Client: The target is a DUF7674 domain-containing protein from Gemmatimonadota, "DUF" marking a domain of unknown function. The binder is a small helical protein of 69 residues. Here are both sequences, the second being the design everything starts from.

Target: MSSFLESTLLSSCPDLRESWQAHRRSFGPGEEPDDQMLLDAVRRHVLGLLAAGRAAEFSRFARALERLIGEADPILYDLLREGLLRPLARDVREAGVEPSCVAPYLGARTSLAWPKEP

Starting binder: MLSRAQRRFYRKYADRFWPKYDRRFREENGIGDGPLTDEQFDAFVEYLRRLWRGKSPEERAEIVRQARA

Structure prediction before any mutation:
């Protein structure tokens, strides 16, 4: 797992960090959590922030995401889009979260990567 | 040059998401089927990075969309 990906996402979601570290400890020696597991955990946490109206915390995540996307090579960019943004956009729509809770916080690069329709 | 941890990360996802560029890279460099060496793999990652060098955010988004088509 990329340490840059994990550290950047978890530093933007401090409440998630504790539960993620507990999850990591459940793996045996030489086992590592899948990057998609990390992205799924982040997605679930962030959807919870949006559903609870915790805009400042969502904004912190969105700034970290914009940094990741801006610094990504093509492989990391595709992983972020397909493994995080597309599923999150689907969850946001299905949960009935208003676009005004999400779109104003997304940076320019994130907005381009964000899926425009289901 | 990628670290061992970075190389492990990229190897996991490059094969899933970029198969046509893997084939082009191998053809251009005379590399047959089978696992790339660590040196060859680092060169492949740099090849992908060159596809994107100098591109706008809009162009980068389009490159990734097209790579999956």
């Amino acid at each position: 797992m990329s340490s840059f990906l994990e550290s950047t996402l978890l530093s933007s979601c401090p409440d998630l960090r504790e539960s993620w570290q507990a999850h990591r400890r459940s793996f045996g020696p030489g086992e590592e959590p899948d990057d998609q597991m990390l992205l799924d955990a982040v997605r679930r946490h962030v959807l919870g922030l949006l559903a609870a109206g915790r805009a400042a915390e969502f904004s912190r995540f969105a700034r970290a995401l914009e940094r990741l996307i801006g610094e990504a090579d093509p492989i990391l960019y595709d992983l972020l889009r397909e493994g995080l943004l597309r599923p999150l956009a689907r969850d946001v729509r299905e949960a009935g979260v208003e676009p005004s809770c999400v779109a104003p916080y997304l940076g320019a690069r994130t907005s381009l990567a964000w899926p425009k329709e289901p | 040059m990628l670290s061992r941890a970075q190389r492990r990360f990229y190897r996991k996802y490059a094969d899933r998401f970029w198969p046509k560029y893997d084939r082009r890279f191998r053809e251009e460099n005379g590399i047959g089927d089978g696992p790339l060496t660590d040196e060859q793999f680092d060169a492949f990652v740099e090849y992908l990075r060159r596809l994107w060098r100098g591109k706008s955010p809009e162009e980068r988004a389009e490159i990734v969309r097209q790579a999956r088509a």

What does the binder sit on?

Consultant: On a mostly helical patch of the target with a strongly acidic side: D34, D35, D73, D78 and E82. Among these acids lie apolar I75, L76 and L79, with P74 and Y77 beside them. R81, R109 and L112 border the patch. The binder covers it with its first, third and fourth helices and the loop after the first. Its F9, Y10, K12, Y13 and A14 come from helix 1, F17 and W18 from the loop, L48, R49 and W52 from helix 3, and P57, E58 and V64 from helix 4. R68 follows near the end of the chain.

Client: How far can I trust the verdicts?

Consultant: As predictions only. The structures are modelled, and every change in binding is judged from a structure prediction model's confidence in the interface, with no laboratory measurement behind it.

Client: Start with K to V at position 12 on the binder. Is predicted binding to the target enhanced by this variant?

Consultant: No, it is greatly diminished, so the starting design remains the running best. K12 forms a salt bridge with the target's D34. With V12, the model no longer settles on a dependable placement for the binder. A likely reason is charge: V is apolar and cannot pair with an acid.

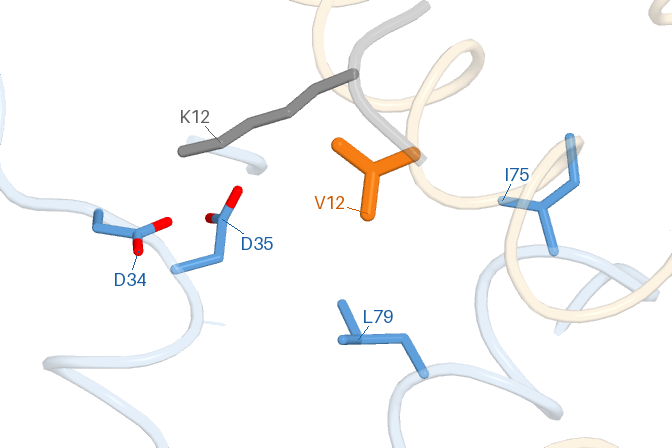
K to V at position 12 on the binder, old side chain gray and new one orange, with the target's D34, D35, I75 and L79 in blue. These views use one predicted model apiece and draw its polar contacts as dashes; the text counts only contacts that most of the models share.

Client: Consider three mutations together: F to E at position 9, R to V at position 49 and R to K at position 60. Do they raise, lower or preserve predicted binding?

Consultant: They preserve it, roughly, and the running best is unchanged. F9 packs against the target's S2, D35, L76 and L79, whereas E9 has only slight contact with D34 and D35. R49 gives up a salt bridge with D73, and V49 just grazes P74. K60 makes little contact, as R60 did. These losses would suggest weaker binding, so the contacts don't explain why the prediction holds level.

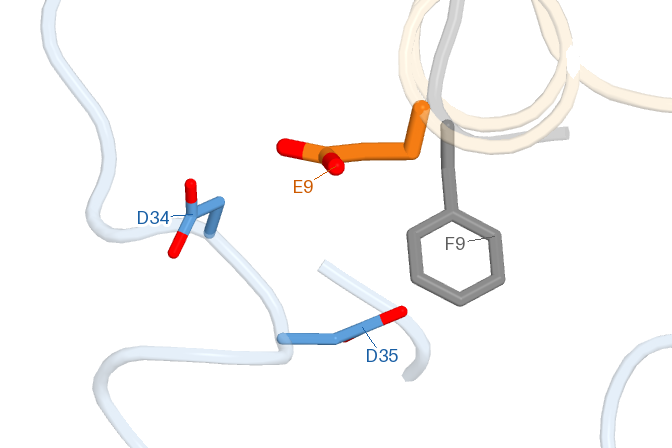
F to E at position 9 on the binder, near the target's D34 and D35.

Client: Next, A to S at position 5 with A to E at position 61. Is this variant predicted to be a stronger or weaker binder than the running best?

Consultant: Stronger, and it becomes the running best. Position 5 has no steady target contact before or after. On helix 4, A61 has only marginal contact with the target, while E61 hydrogen-bonds to Y77, forms a salt bridge with R81 and packs against L112. Pairing an acid with R81 plausibly helps, though the two mutations are not tested apart.

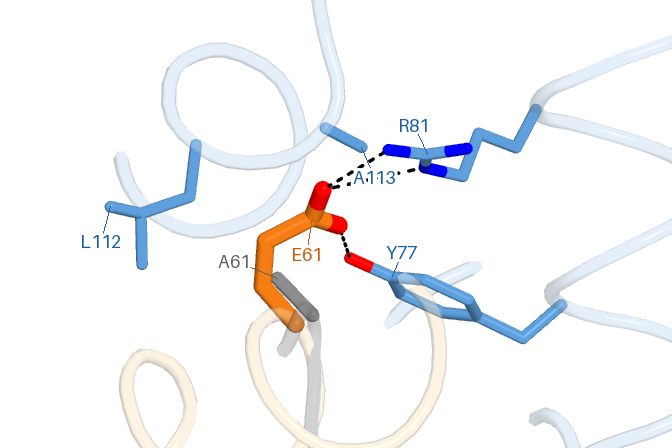
A to E at position 61 on the binder, with the target's Y77, R81, L112 and A113.

Client: Now Q to W at position 6, L to E at position 48 and E to R at position 61. Is predicted binding enhanced?

Consultant: No, it is severely diminished, and the running best stands. L48 packs against the target's P74 and I75, and E61 pairs with R81. The variant yields no reliable placement, so its new contacts cannot be read. Putting a charge at an apolar contact and a positive residue near R81 both look unfavorable, but the blame cannot be divided among the three mutations.

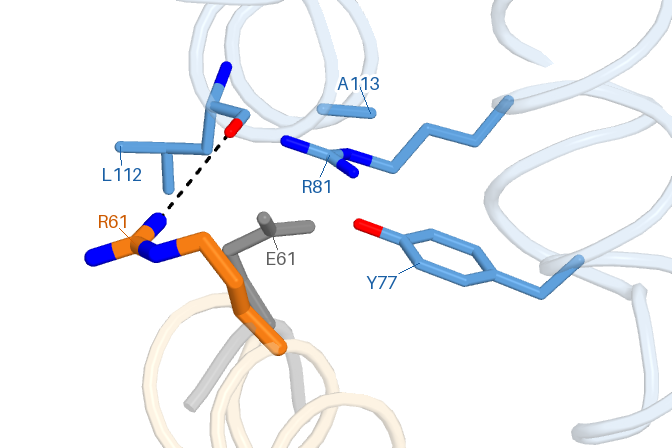
E to R at position 61 on the binder, with the target's Y77, R81, L112 and A113.

Client: Consider F to N at position 17, in the loop after helix 1. Does it raise, lower or preserve predicted binding?

Consultant: It lowers it, so the running best keeps F17. F17 packs against the target's D78; N17 hardly reaches it. The binder's Y13 gains a hydrogen bond to the backbone of D78, but W52 loses one to the backbone of A72. The smaller, uncharged N probably offers D78 too little in place of the lost packing.

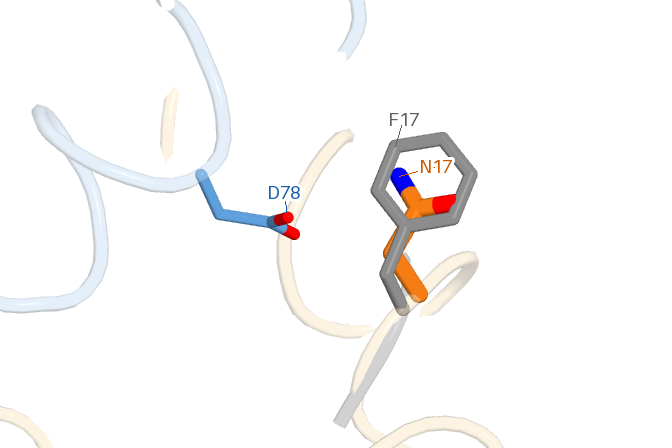
F to N at position 17 on the binder, beside the target's D78.

Client: What about W to S at position 52 together with E to I at position 61? Stronger or weaker than the running best, by prediction?

Consultant: Weaker, and it is not carried forward. W52 packs against the target's D73, P74 and Y77 and hydrogen-bonds to the backbone of A72; S52 keeps only packing on P74. I61 still packs on R81 but loses the salt bridge and the hydrogen bond to Y77. The whole binder also shifts. Losing a large aromatic surface likely contributes, though neither mutation is isolated.

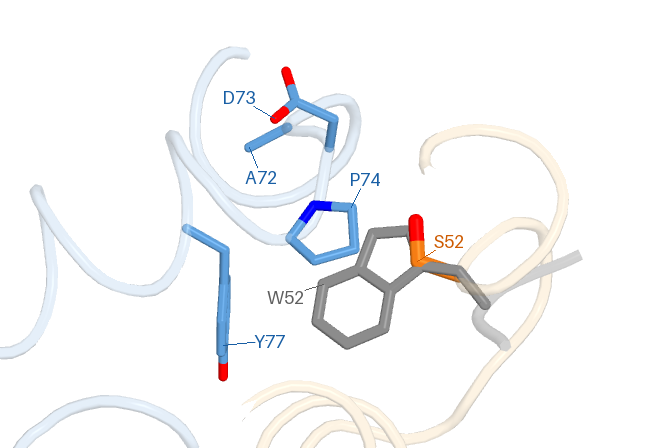
W to S at position 52 on the binder, with the target's A72, D73, P74 and Y77.

Client: Back to the loop: F to R at position 17. Is predicted binding enhanced by this variant?

Consultant: Yes, enhanced, and R17 enters the running best. F17's packing on the target's D78 gives way to a salt bridge with that same residue. The binder's R68 gives up its salt bridge with E82, while Y13 and A14 gain packing on D35 and I75. Opposite charge is the probable advantage, since R can pair with D78 and F cannot.

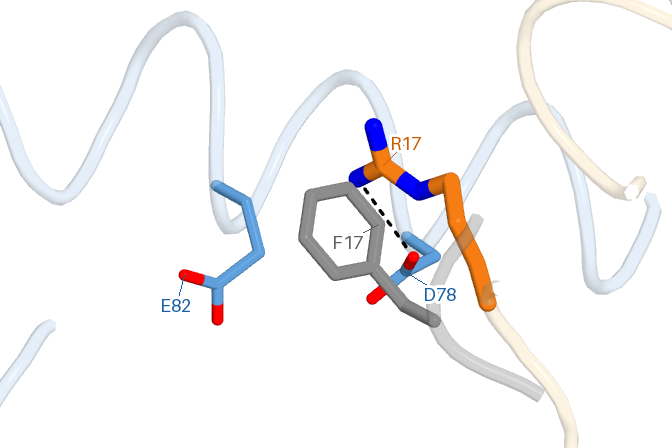
F to R at position 17 on the binder, with the target's D78 and E82.

Client: Consider R to E at position 50, on helix 3. Does it raise, lower or preserve predicted binding?

Consultant: It raises it, and the running best now carries E50. Yet neither R50 nor E50 has a steady contact with the target, and no other contact change is recorded. The interface therefore gives no explanation. The gain belongs to this single mutation, but its cause stays open.

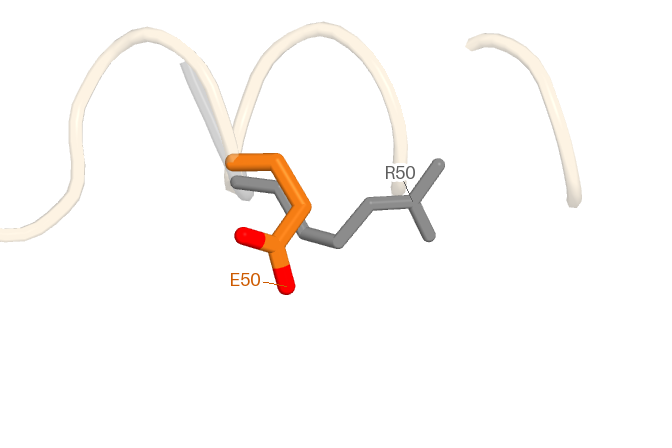
R to E at position 50 on the binder, with no target residue close enough to be drawn.

Client: Now K to R at position 12, E to Y at position 61 and R to K at position 68. Is the variant a stronger or weaker predicted binder than the running best?

Consultant: Much weaker, so the running best is retained. R12 keeps the salt bridge with the target's D34 and packs on it too. Y61 keeps packing on L112 but loses the salt bridge with R81 and the hydrogen bond to Y77. K68 still pairs with D78 but no longer with E82. The lost charge pairs are a plausible cause, without showing which mutation matters most.

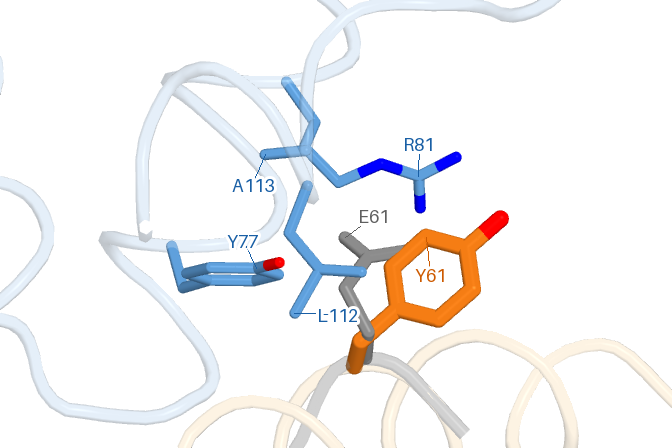
E to Y at position 61 on the binder, with the target's Y77, R81, L112 and A113.

Client: R to L at position 60, then, on helix 4. Is predicted binding enhanced?

Consultant: No, it is sharply diminished, and R60 stays in the running best. R60 has only a faint contact with the target's G70, but with L60 the model loses a trustworthy placement altogether. So small a contact doesn't explain so large a drop. The change does swap a charged residue for an apolar one, but how that does the damage is unclear.

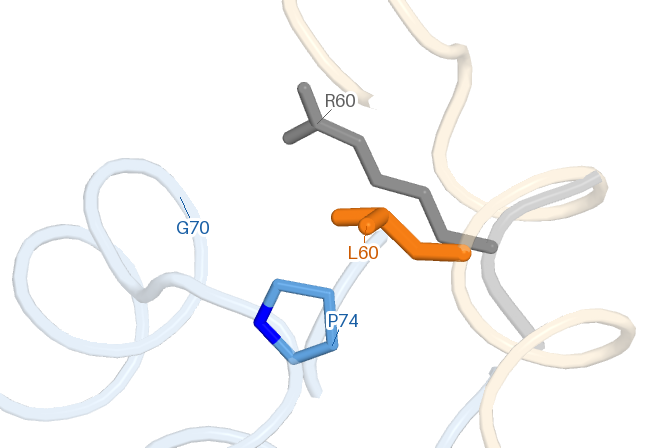
R to L at position 60 on the binder, near the target's G70 and P74.

Client: Consider A to N at position 14, E to A at position 58 and R to L at position 68. Do they raise, lower or preserve predicted binding?

Consultant: They lower it by a wide margin, leaving the running best in place. N14 still packs on the target's I75, while A58 loses most of E58's contact with L112. L68 has no steady contact, where R68 forms salt bridges with D78 and E82. Y13 also turns from D34, D35 and Q36 towards D78. The uncharged L68 cannot pair with those acids, a likely part of the loss, but the mutations come as a set.

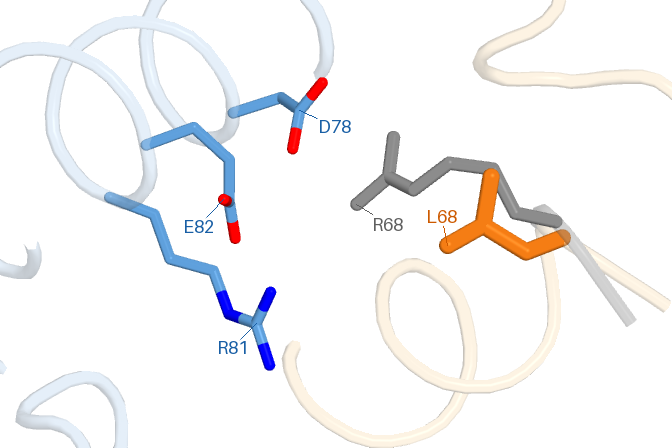
R to L at position 68 on the binder, with the target's D78, R81 and E82.

Client: Next is Y to K at position 13 with R to Y at position 17. Stronger or weaker than the running best, by prediction?

Consultant: Far weaker, so both original residues stay. Y13 hydrogen-bonds to the target's D34 and to the backbone of D35 and Q36, and packs on D35 and L79. K13 keeps only the packing on L79. Y17 grazes D78, where R17 forms a salt bridge. Losing that hydrogen-bond network and the charge pair together probably hurts; their shares are unknown.

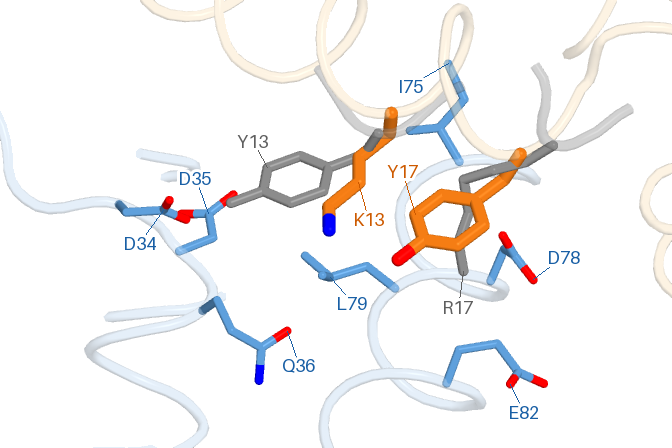
Y to K at position 13 and R to Y at position 17 on the binder, with the target's D34, D35, Q36, I75, D78, L79 and E82.

Client: On helix 4, P to R at position 57, E to F at position 58 and V to F at position 64. Is predicted binding enhanced?

Consultant: No, it is heavily diminished, and the running best is untouched. Locally, contact is kept or extended: R57 packs on the target's A108, R109 and L112, F58 on L112, and F64 on Y77, D78 and R81. Elsewhere, Y10 loses packing on D73, Y13 its hydrogen bond to D34, and W52 its bond to the backbone of A72. Perhaps the bulkier side chains disturb the fit, but the contacts don't settle it.

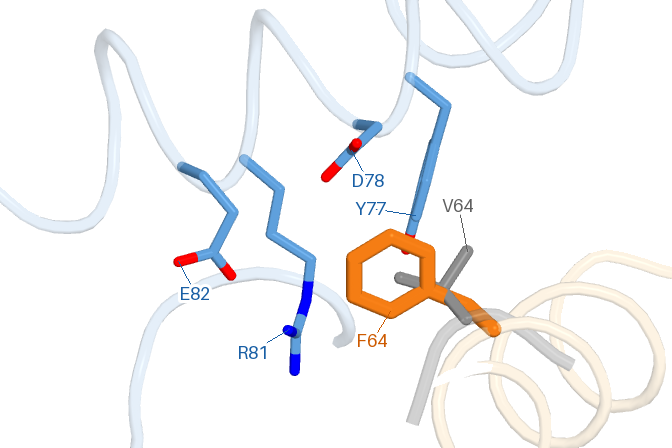
V to F at position 64 on the binder, with the target's Y77, D78, R81 and E82.

Client: Consider Y to F at position 10, E to N at position 61 and R to H at position 65. Do they raise, lower or preserve predicted binding?

Consultant: They lower it greatly, and none is kept. F10 lacks the hydroxyl of Y10 and loses the hydrogen bond to the target's D73. N61 has no charge to pair with R81 and touches its neighbors only lightly. H65 removes a positive charge near R81, which might have been expected to help. The binder shifts, and K12 loses its salt bridge with D34. The lost polar pairings likely matter, but no single mutation can be blamed.

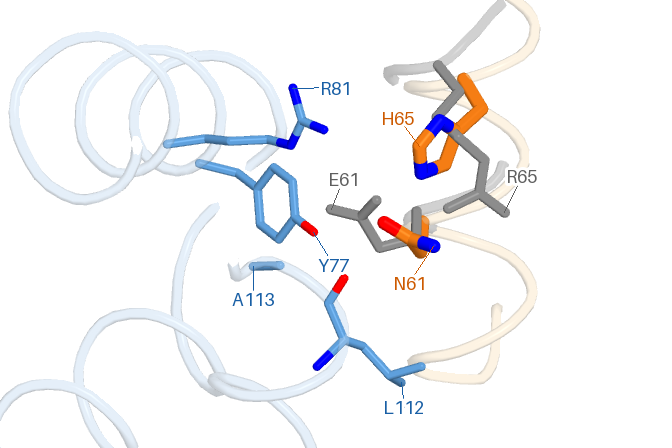
E to N at position 61 and R to H at position 65 on the binder, with the target's Y77, R81, L112 and A113.

Client: What of V to A at position 45, on helix 3? Is it a stronger or weaker predicted binder than the running best?

Consultant: Much weaker, so V45 stays. V45 packs on the target's I75, and the smaller A45 has no steady contact. Y10 also loses its hydrogen bond to D73 and its packing there, and F9 its packing on D35. The reduced apolar bulk probably plays a part, and here only one mutation is involved.

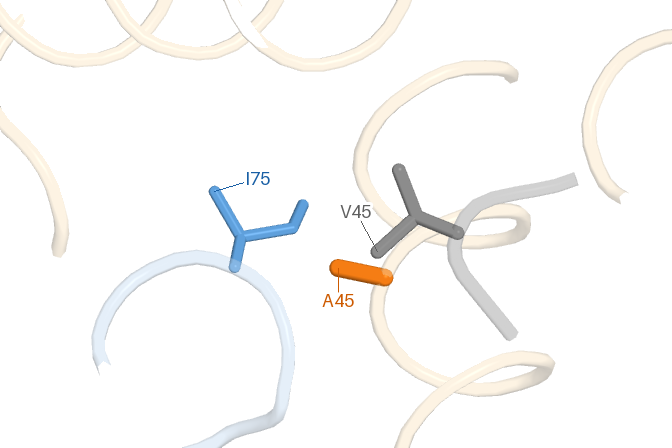
V to A at position 45 on the binder, near the target's I75.

Client: And E to R at position 27, D to P at position 33 and R to M at position 49? Is predicted binding enhanced?

Consultant: Yes, enhanced, and the set joins the running best. Positions 27 and 33 have no steady target contact before or after. R49's salt bridge with the target's D73 is replaced by M49 packing on D73 and P74. Apolar contact with P74 may compensate for the lost charge pair, but the three mutations are not separated.

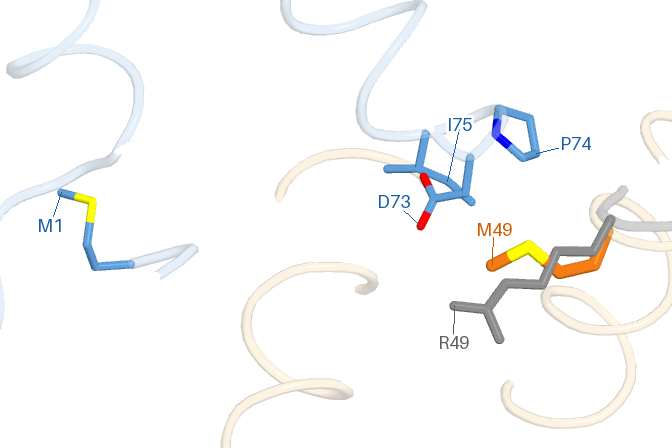
R to M at position 49 on the binder, with the target's M1, D73, P74 and I75.

Client: So which design finishes on top?

Consultant: This last one, predicted to bind far better than the start. It carries S5, R17, R27, P33, M49, E50 and E61.

Best binder: MLSRSQRRFYRKYADRRWPKYDRRFRRENGIGPGPLTDEQFDAFVEYLMELWRGKSPEEREEIVRQARA

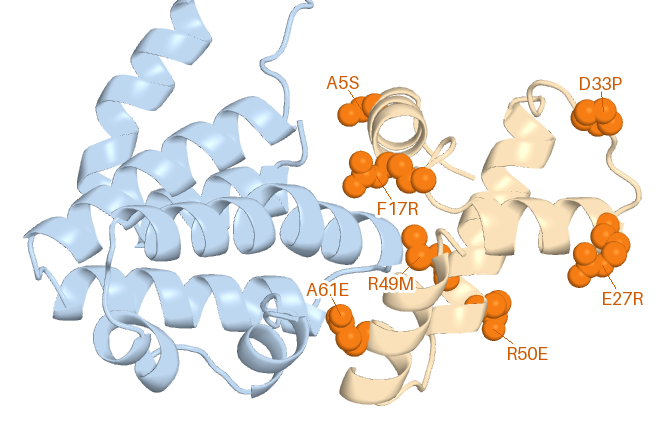
The whole complex, target pale blue and binder pale orange, with the side chains that differ from the start shown as orange spheres.

Client: What, then, does this target want from a binder?

Consultant: The predictions favor positive side chains facing its acids. R17 opposite D78 has the clearest support: R does better than F, and F better than N. K12 opposite D34 should stay basic; V fails there alone, while R keeps the salt bridge but is tried only in company. R68, facing D78 and E82, also looks worth keeping, on less certain evidence.

Near R81 the need reverses. E61 suits it, and R, I, Y and N all appear in weaker variants, though always alongside other mutations.

Around I75, P74 and Y77, the predictions favor apolar and aromatic side chains: L48, W52 and V45. Trimming V45 to A is harmful by itself, although V45's packing on I75 is also absent from the best design, so that contact alone is not decisive. M49 fits beside P74, but its share of the gain is unproven. Y10 and Y13 combine aromatic surface with hydrogen bonds to the acidic side, so both are sensible to keep.

Avoid stripping charge from the salt-bridging positions, and be wary of adding bulk on helix 4 around positions 58 and 64. F9 is less clear-cut, since E9 appears in a variant that holds level. Finally, don't judge a position by contact alone: L60 is strongly disfavored and E50 favored, and the interface explains neither.